# Minibinder substitutions against the loader and inhibitor of phage G40P

Target, the loader and inhibitor of phage G40P from Lachnospiraceae: MTRDDTKKLLLAITTMYPNYKADNKALMVDLWSEMLREYDYNTIMQGLKAYITTDTSGFAPSIGKLIQMCNDLNKPRAVSDLEAWSLVYKAICNSNYNAIDEYNKLPPQVQTAVGDVGNLKQWAMLDTRSVKSVIQSQFLRSYRDVVQIDKEKMRLPESMQERYKVLQDATIKQLNPL

Starting binder, 73 residues: RSRRREEKRREIRLLMRRLRRAAAAGNAEAADVVFEALVDVALSDDDGEGQTRESRLDEFDETEEQQQQRRRR

Modelled complex:
Amino acid sequence: MTRDDTKKLLLAITTMYPNYKADNKALMVDLWSEMLREYDYNTIMQGLKAYITTDTSGFAPSIGKLIQMCNDLNKPRAVSDLEAWSLVYKAICNSNYNAIDEYNKLPPQVQTAVGDVGNLKQWAMLDTRSVKSVIQSQFLRSYRDVVQIDKEKMRLPESMQERYKVLQDATIKQLNPL
Amino acid sequence: RSRRREEKRREIRLLMRRLRRAAAAGNAEAADVVFEALVDVALSDDDGEGQTRESRLDEFDETEEQQQQRRRR
Repeated sequence: MTRDDTKKLLLAITTMYPNYKADNKALMVDLWSEMLREYDYNTIMQGLKAYITTDTSGFAPSIGKLIQMCNDLNKPRAVSDLEAWSLVYKAICNSNYNAIDEYNKLPPQVQTAVGDVGNLKQWAMLDTRSVKSVIQSQFLRSYRDVVQIDKEKMRLPESMQERYKVLQDATIKQLNPL
Repeated sequence: RSRRREEKRREIRLLMRRLRRAAAAGNAEAADVVFEALVDVALSDDDGEGQTRESRLDEFDETEEQQQQRRRR
């Protein structure tokens, strides 16, 4: 987000939550702009929508909570382990003559866990017993790691969330909810 | 003056309630329409304060001292 987009965001939040007052608005825009630099305005506004629909406290969202809402919304539900393996097994069975096409059909997280097209070709040469034992176990471990790493990349560390709350509390005084 | 500001706050509260209701009903299209209206109202001019959207955005460039001096006036 640009600094101008961040000003729009903060104007909207402070208007929707009038108990959320900033004594140093320029500092707040600078902090929020830095933390939101890699997000686009429309993505953040969808996170705000999600926050408003689930909030029961009446307090404005912290920047960390808003980012968490955005990450939860923009992350498609990871396919289950069983579904992911079913897709890979089908791709293996077809990869003697269409490995590039089969790899490209896979969901991105599944592609990452497979590694590359060459792995599909190699696995297609193995017997069914080896595929359903060794390759399946190797793939499922890799897939679980890929899914977990993606969750961690999109989530702020707890220490970072606490730091944002401390900075927010130091620059903004929230009154009781209306 | 303060009456118009209270009417805007009332409208925002109504739109937020409508947004929550649409989301609870699973009506994503209604929720999107209501949210766009909510944002439009929140970012609109403050007619009762004589402030444009642009001047309200410019307040986010003010120092803390400038903000306090303006509040006293």

The site was mostly helical. On one side, target M45, K49, I52 and T53 faced binder helices 1 and 2. The middle held target L11, A12, T15 and M16, while binder helices 3 and 4 lay toward target R3, K7 and the stretch from D23 to V29.

All structures and effects on binding described here were computed, and none was measured.

## 1. R9M + E64P + R73Q

Predicted binding was stronger for R9M + E64P + R73Q than for the starting design. In helix 1, M9 packed against target P18, which the arginine had only grazed. In helix 4, P64 kept the contact with target N24 while removing a negative charge near target D23. Position 73 made no lasting contact as either residue. Binder F60 also reached target M28, and binder R71 lost its salt bridge to target D23.

Better nonpolar packing and less repulsion could both have helped, but their effects were not separated. This mutant became the best design so far.

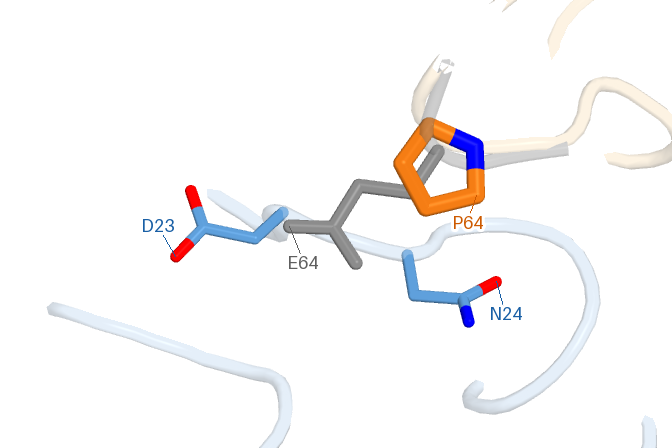
E64P beside target D23 and N24, with the old side chain in gray, the new one in orange and target residues in blue. In every panel, a dashed line is a polar contact in that particular model; the text follows the consensus of the predictions, so the two can differ.

## 2. K8W

K8W left computed binding about the same. The helix 1 lysine had no stable contact, whereas the tryptophan lay against target T15. Meanwhile, binder I12 and A42 lost target M16, and A42 also lost target A12. The new packing may simply have offset these losses, and the substitution was not kept.

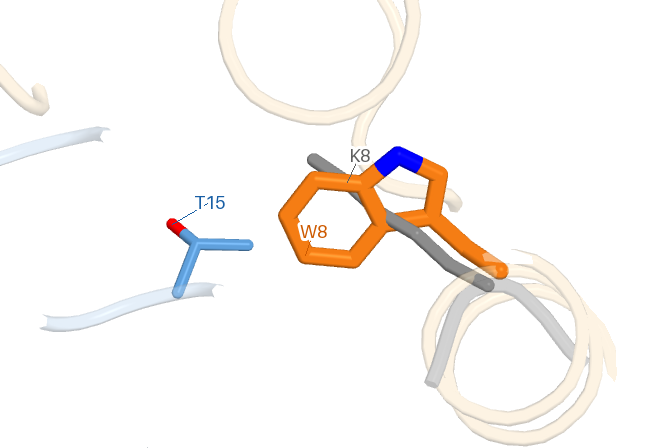
K8W with target T15.

## 3. F35S

With F35S, computed binding went down sharply. The helix 2 phenylalanine had rested on target M45 and K49, and serine kept only K49. Binder V39 picked up target K49, but binder I12, M16 and L19 each lost packing.

Methionine and the hydrocarbon stem of lysine offer a good surface for an aromatic ring. Serine was probably too small and polar to cover it, so F35 stayed.

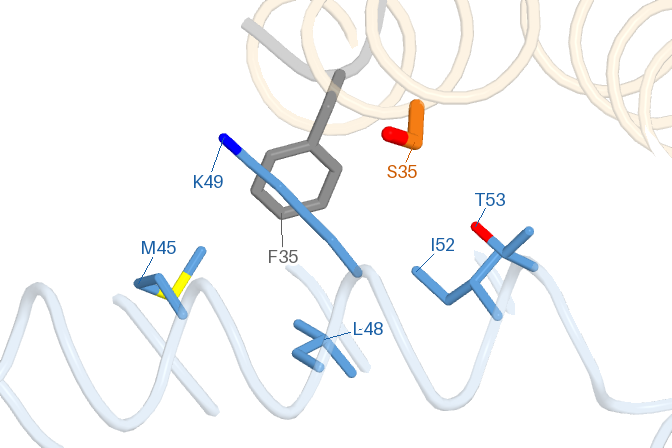
F35S with target M45, L48, K49, I52 and T53.

## 4. R20E + A42D + Q67E

R20E + A42D + Q67E made predicted binding far weaker, and the complex could not be modelled with confidence. Beforehand, binder R20 had hydrogen-bonded to the backbone of target I52 and touched T53. Binder A42 had fitted against target A12, T15 and M16, and binder Q67 had leaned on target K25.

Burying an aspartate at the largely nonpolar site around A42 would be costly, and glutamate cannot replace arginine as a hydrogen-bond donor. With no reliable structure, both explanations remained guesses. The mutant was discarded.

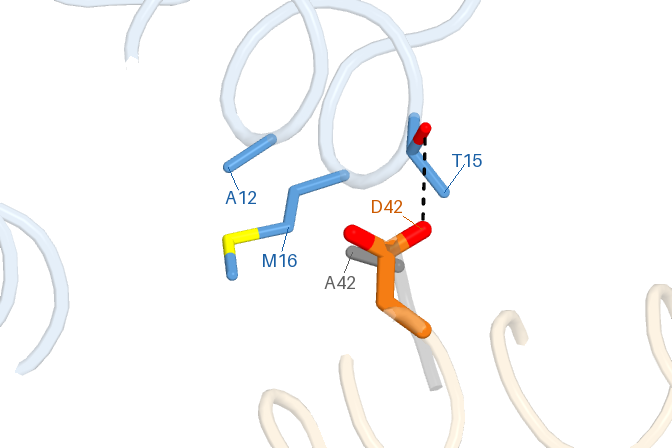
A42D with target A12, T15 and M16.

## 5. A31V + D61N

Computed binding went down for A31V + D61N. In helix 2, valine packed on target K49, which alanine had scarcely reached. In helix 3, the salt bridges from D61 to target R3 and K7 became hydrogen bonds from neutral asparagine. Binder I12, L19 and A42 also lost some packing.

Losing the charge opposite these basic residues was a plausible cost, although the bulkier valine may have contributed. Neither substitution was kept.

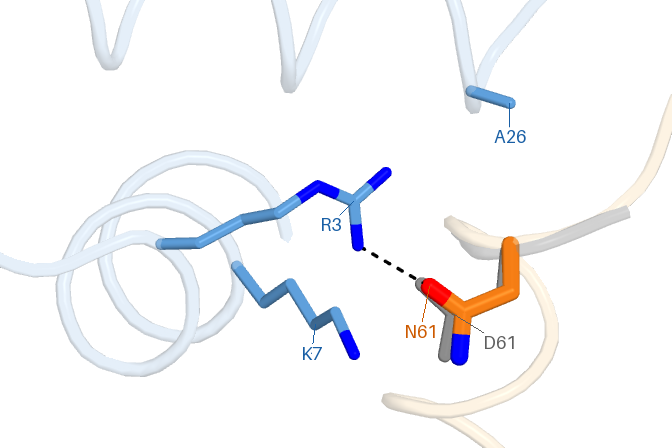
D61N with target R3, K7 and A26.

## 6. F60W

F60W made predicted binding stronger. The helix 3 phenylalanine had sat among target K7, L10, L11, K25, M28 and V29. Tryptophan kept most of that packing and extended it to target T14 and A22, though this model lacked the M28 contact and a backbone hydrogen bond to target A26.

The larger ring probably filled this pocket of nonpolar side chains and lysine stems more completely. As the only substitution, it accounted for the gain, and W60 was carried forward.

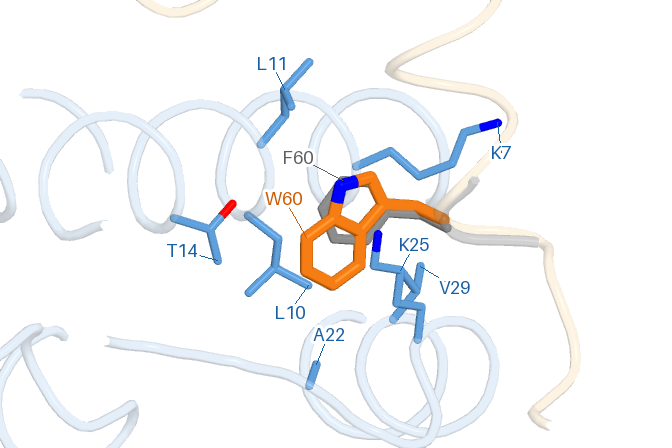
F60W with target K7, L10, L11, T14, A22, K25 and V29.

## 7. L19M + L57G

Predicted binding was much weaker with L19M + L57G. In helix 1, M19 met the same target residues as leucine: K49, I52 and T53. In helix 3, L57 had covered target K7, K8 and L11, but glycine only brushed K7. Binder R56 lost its hydrogen bond to target T15, and binder I12 and A42 lost target M16.

Glycine removes a side chain and tends to destabilize helices, making L57G the likelier cause, though it was not tested alone. Both leucines stayed.

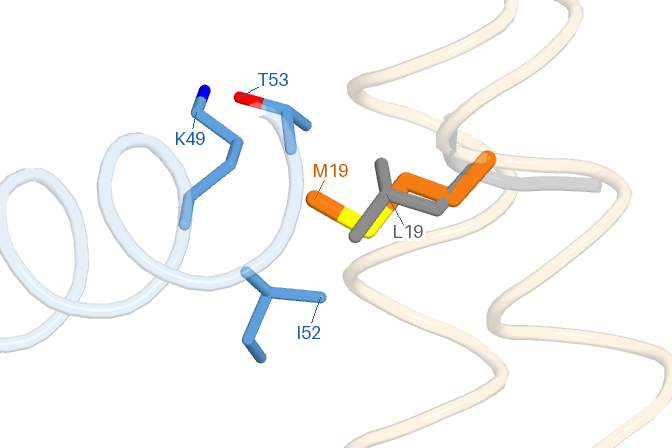
L19M with target K49, I52 and T53.

## 8. W60H + R71S

W60H + R71S sent computed binding down steeply. Histidine held none of the tryptophan's pocket contacts, while position 71 in helix 4 had no persistent contact before or after. Binder A42, R56 and L57 also lost interactions with target M16, T15 and K8, respectively.

Histidine is aromatic but smaller and more polar than phenylalanine or tryptophan, so the pocket appeared to need hydrophobic bulk as well as a ring. The mutant was set aside.

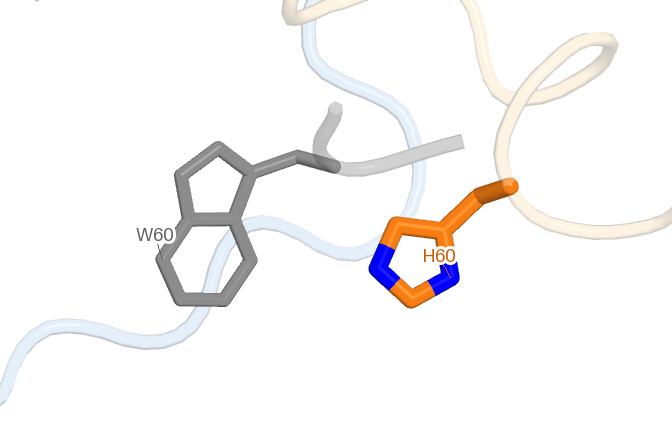
W60H, with the old binder laid onto the new pose and no target residue close enough to draw.

## 9. D47A + Q68E

Computed binding went up with D47A + Q68E. Neither loop position 47 nor helix 4 position 68 was in steady touch with the target, before or after, so the contacts did not explain the gain. Both substitutions joined the best design so far.

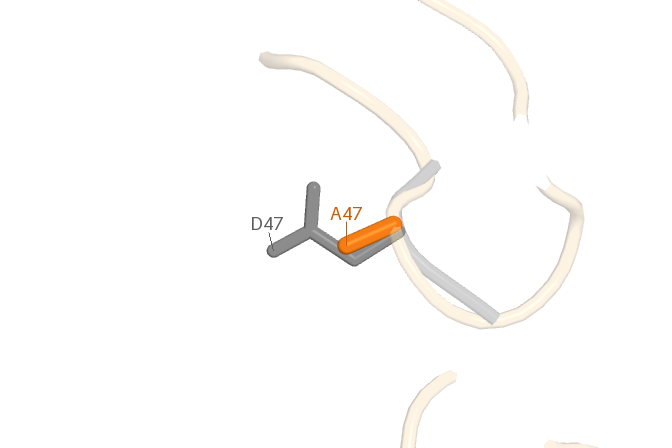
D47A, with no target residue near enough to draw.

## 10. I12P + E59A + R70E

For I12P + E59A + R70E, predicted binding was weaker. Binder I12 had packed on target M16, and proline touched target T15 instead. E59A removed a salt bridge to target K25. R70E took a positive charge away from that same lysine, but the glutamate formed no stable contact. Binder R20 gained a hydrogen bond to target Y17, while binder M9, L19 and A42 lost packing.

A proline distorting helix 1, the missing salt bridge, or both may have outweighed any relief of repulsion. None of the substitutions was kept.

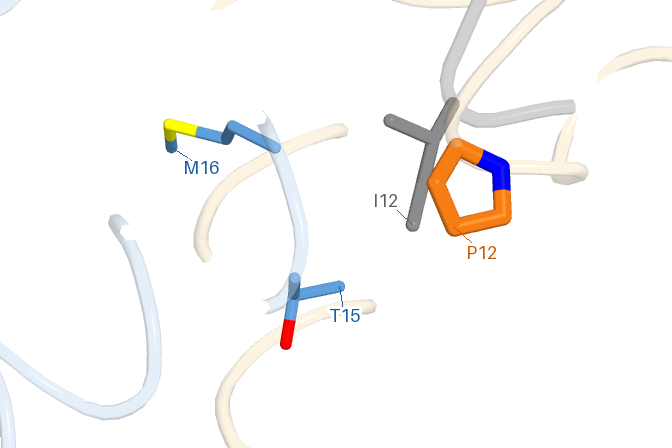
I12P with target T15 and M16.

## 11. W60D + D61F + E62M

W60D + D61F + E62M left predicted binding far weaker. D60 gave up the pocket, barely reaching target K25. F61 packed on target K7, K25 and V29 and made a backbone hydrogen bond to target R3, but the aspartate's salt bridges were gone. In the following loop, M62 lacked the backbone hydrogen bond between E62 and target A26. Binder R56, E59 and P64 lost contacts too.

Moving the ring along by one position and putting a charge in its place probably mismatched both the pocket and the basic patch beside it. The mutant was dropped.

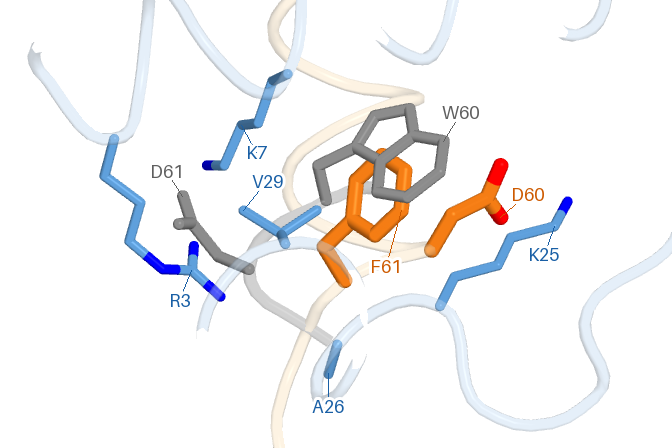
W60D and D61F with target R3, K7, K25, A26 and V29, the old binder laid onto the new pose.

## 12. L57F + D61S + E62R

Computed binding went a long way down with L57F + D61S + E62R. F57 kept target K7 and K8 but traded hydrophobic L11 for charged D4. S61 offered only a hydrogen bond to target K7 in place of the salt bridges. R62 preserved the backbone bond to target A26, though binder F35 lost target L48 and binder Q67 lost a hydrogen bond to the target A22 backbone.

A poorer fit at position 57 and a more positive binder facing a basic surface were both plausible causes. The best design so far was unchanged.

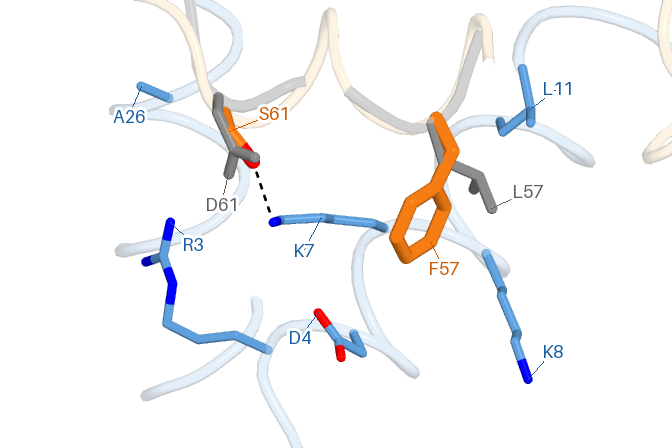
L57F and D61S with target R3, D4, K7, K8, L11 and A26.

## 13. A23G + F35L + Q67L

Predicted binding became weaker with A23G + F35L + Q67L. Glycine in helix 1 nearly lost touch with target T53. L35 held target M45 and K49 but missed L48, which F35 reached in the best design so far. L67 lost the glutamine's packing on target K25 and its hydrogen bonds to the backbone of target A22 and K25, bonds that a leucine side chain cannot make. Binder D32 gained a hydrogen bond to target Q46, while binder V39 and A42 lost packing.

Each substitution gave something up, so none could be singled out, and none was retained.

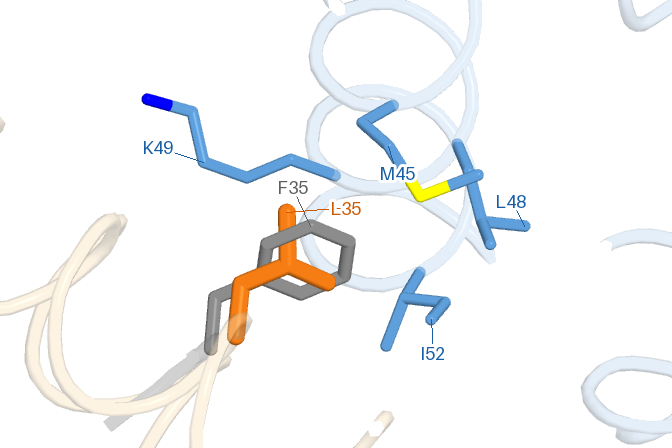
F35L with target M45, L48, K49 and I52.

## 14. L43M + E62D + T63P

L43M + E62D + T63P brought computed binding down. In helix 2, M43 kept target K8 and A12 but lost L11. D62 lost the backbone hydrogen bond to target A26, which binder W60 now made, and P63 lost the threonine's faint contact there. Binder Q67 no longer hydrogen-bonded to the target backbone, and binder A42 lost target A12.

Branched leucine may have fitted better than methionine, or the altered loop may have shifted helix 4. The mutant was not carried forward.

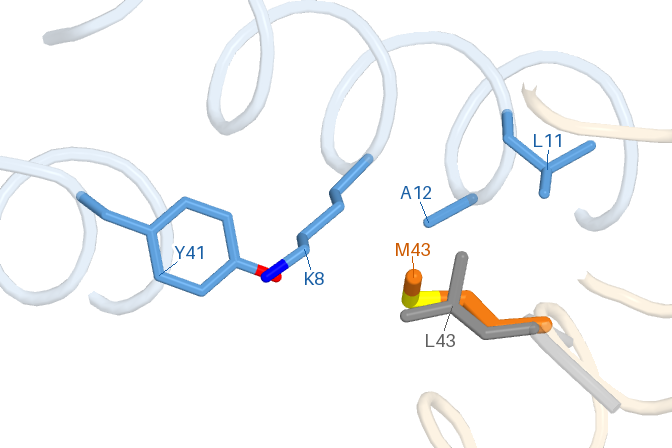
L43M with target K8, L11, A12 and Y41.

## 15. L19M + R56V + D61S

With L19M + R56V + D61S, predicted binding was much weaker. M19 again matched the leucine's contacts. V56 still packed on target L11 but could not hydrogen-bond to target T15, and S61 again replaced the salt bridges with a hydrogen bond to target K7. Binder helix 1 gained contacts with target T15 and Y17, while packing on target M16 and L48 was reduced.

The polar losses along helix 3 offered the simplest explanation, although L19M could not be cleared. The mutant was not adopted.

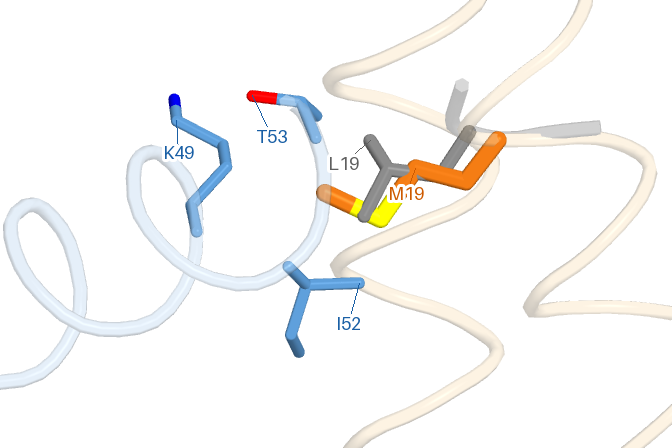
L19M with target K49, I52 and T53.

## 16. E6R + E36Q

Computed binding hardly moved with E6R + E36Q. These positions, in helices 1 and 2, had no lasting target contacts in either form, which may explain why their charges mattered little. Both glutamates stayed.

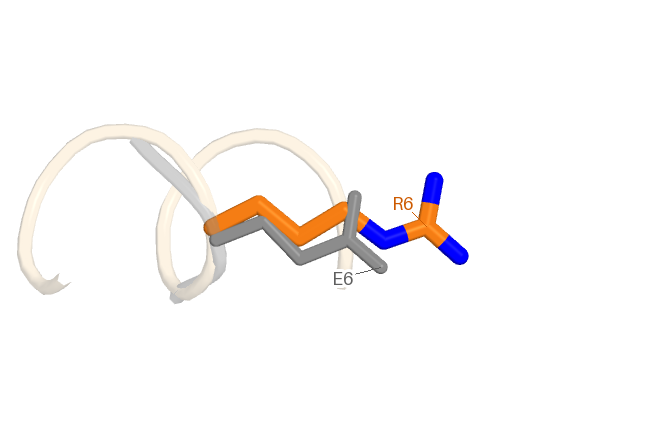
E6R, with no target residue within drawing range.

## 17. F35E + R56K

F35E + R56K made predicted binding far weaker. E35 touched target K49 without forming a salt bridge and lost the ring's packing on target M45 and L48. K56 kept target L11 but, despite retaining the positive charge, lost the hydrogen bond to target T15. Binder L43 also lost target K8.

The result fitted a preference for a large hydrophobic residue at position 35, and arginine's longer reach may have mattered at position 56. Neither substitution was kept.

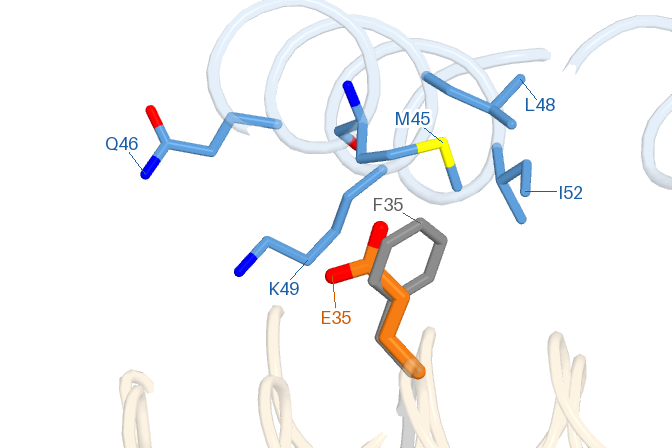
F35E with target M45, Q46, L48, K49 and I52.

## The final design

The best design overall was mutant 9, carrying R9M + D47A + F60W + E64P + Q68E + R73Q. Its predicted binding was far stronger than that of the starting design, and its interface was modelled with confidence.

Final sequence: RSRRREEKMREIRLLMRRLRRAAAAGNAEAADVVFEALVDVALSDDAGEGQTRESRLDEWDETPEQQEQRRRQ

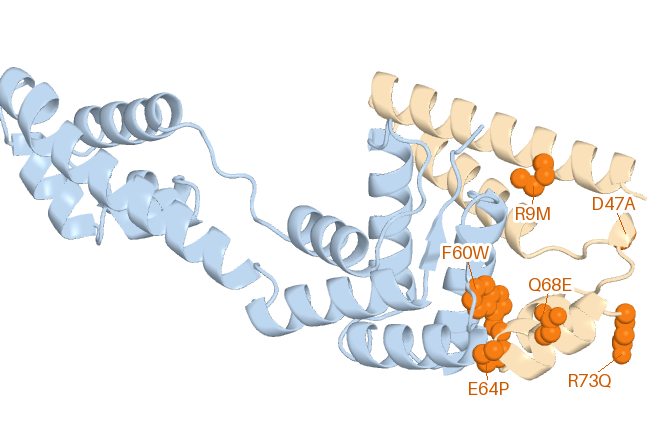
The whole final complex, with the target in pale blue, the binder in pale orange and side chains that differ from the start as orange spheres.

## What this target wants from a binder

The predictions favored two large aromatic anchors, each supported by a single substitution. Binder W60 filled the pocket around target L10, L11, T14 and V29 better than phenylalanine, and binder F35 covered target M45, L48 and K49. Every mutant with a small or polar residue at either position had much weaker predicted binding.

Evidence for the other positions came from combined substitutions and was less certain. The predictions favored a small, nonpolar A42 against target A12, T15 and M16, with binder L43 and L57 covering target L11. They also favored acidic D61 opposite target R3 and K7, and acidic E59 opposite target K25. Binder R56 supplied a hydrogen bond to target T15, while binder R20 and Q67 bonded to the target backbone. M9 on target P18 and an uncharged P64 near target D23 came with a computed gain.

The predictions argued against putting a charge at binder positions 35, 42 or 60, neutralizing D61, or replacing packed helical residues such as I12, A23 and L57 with proline or glycine.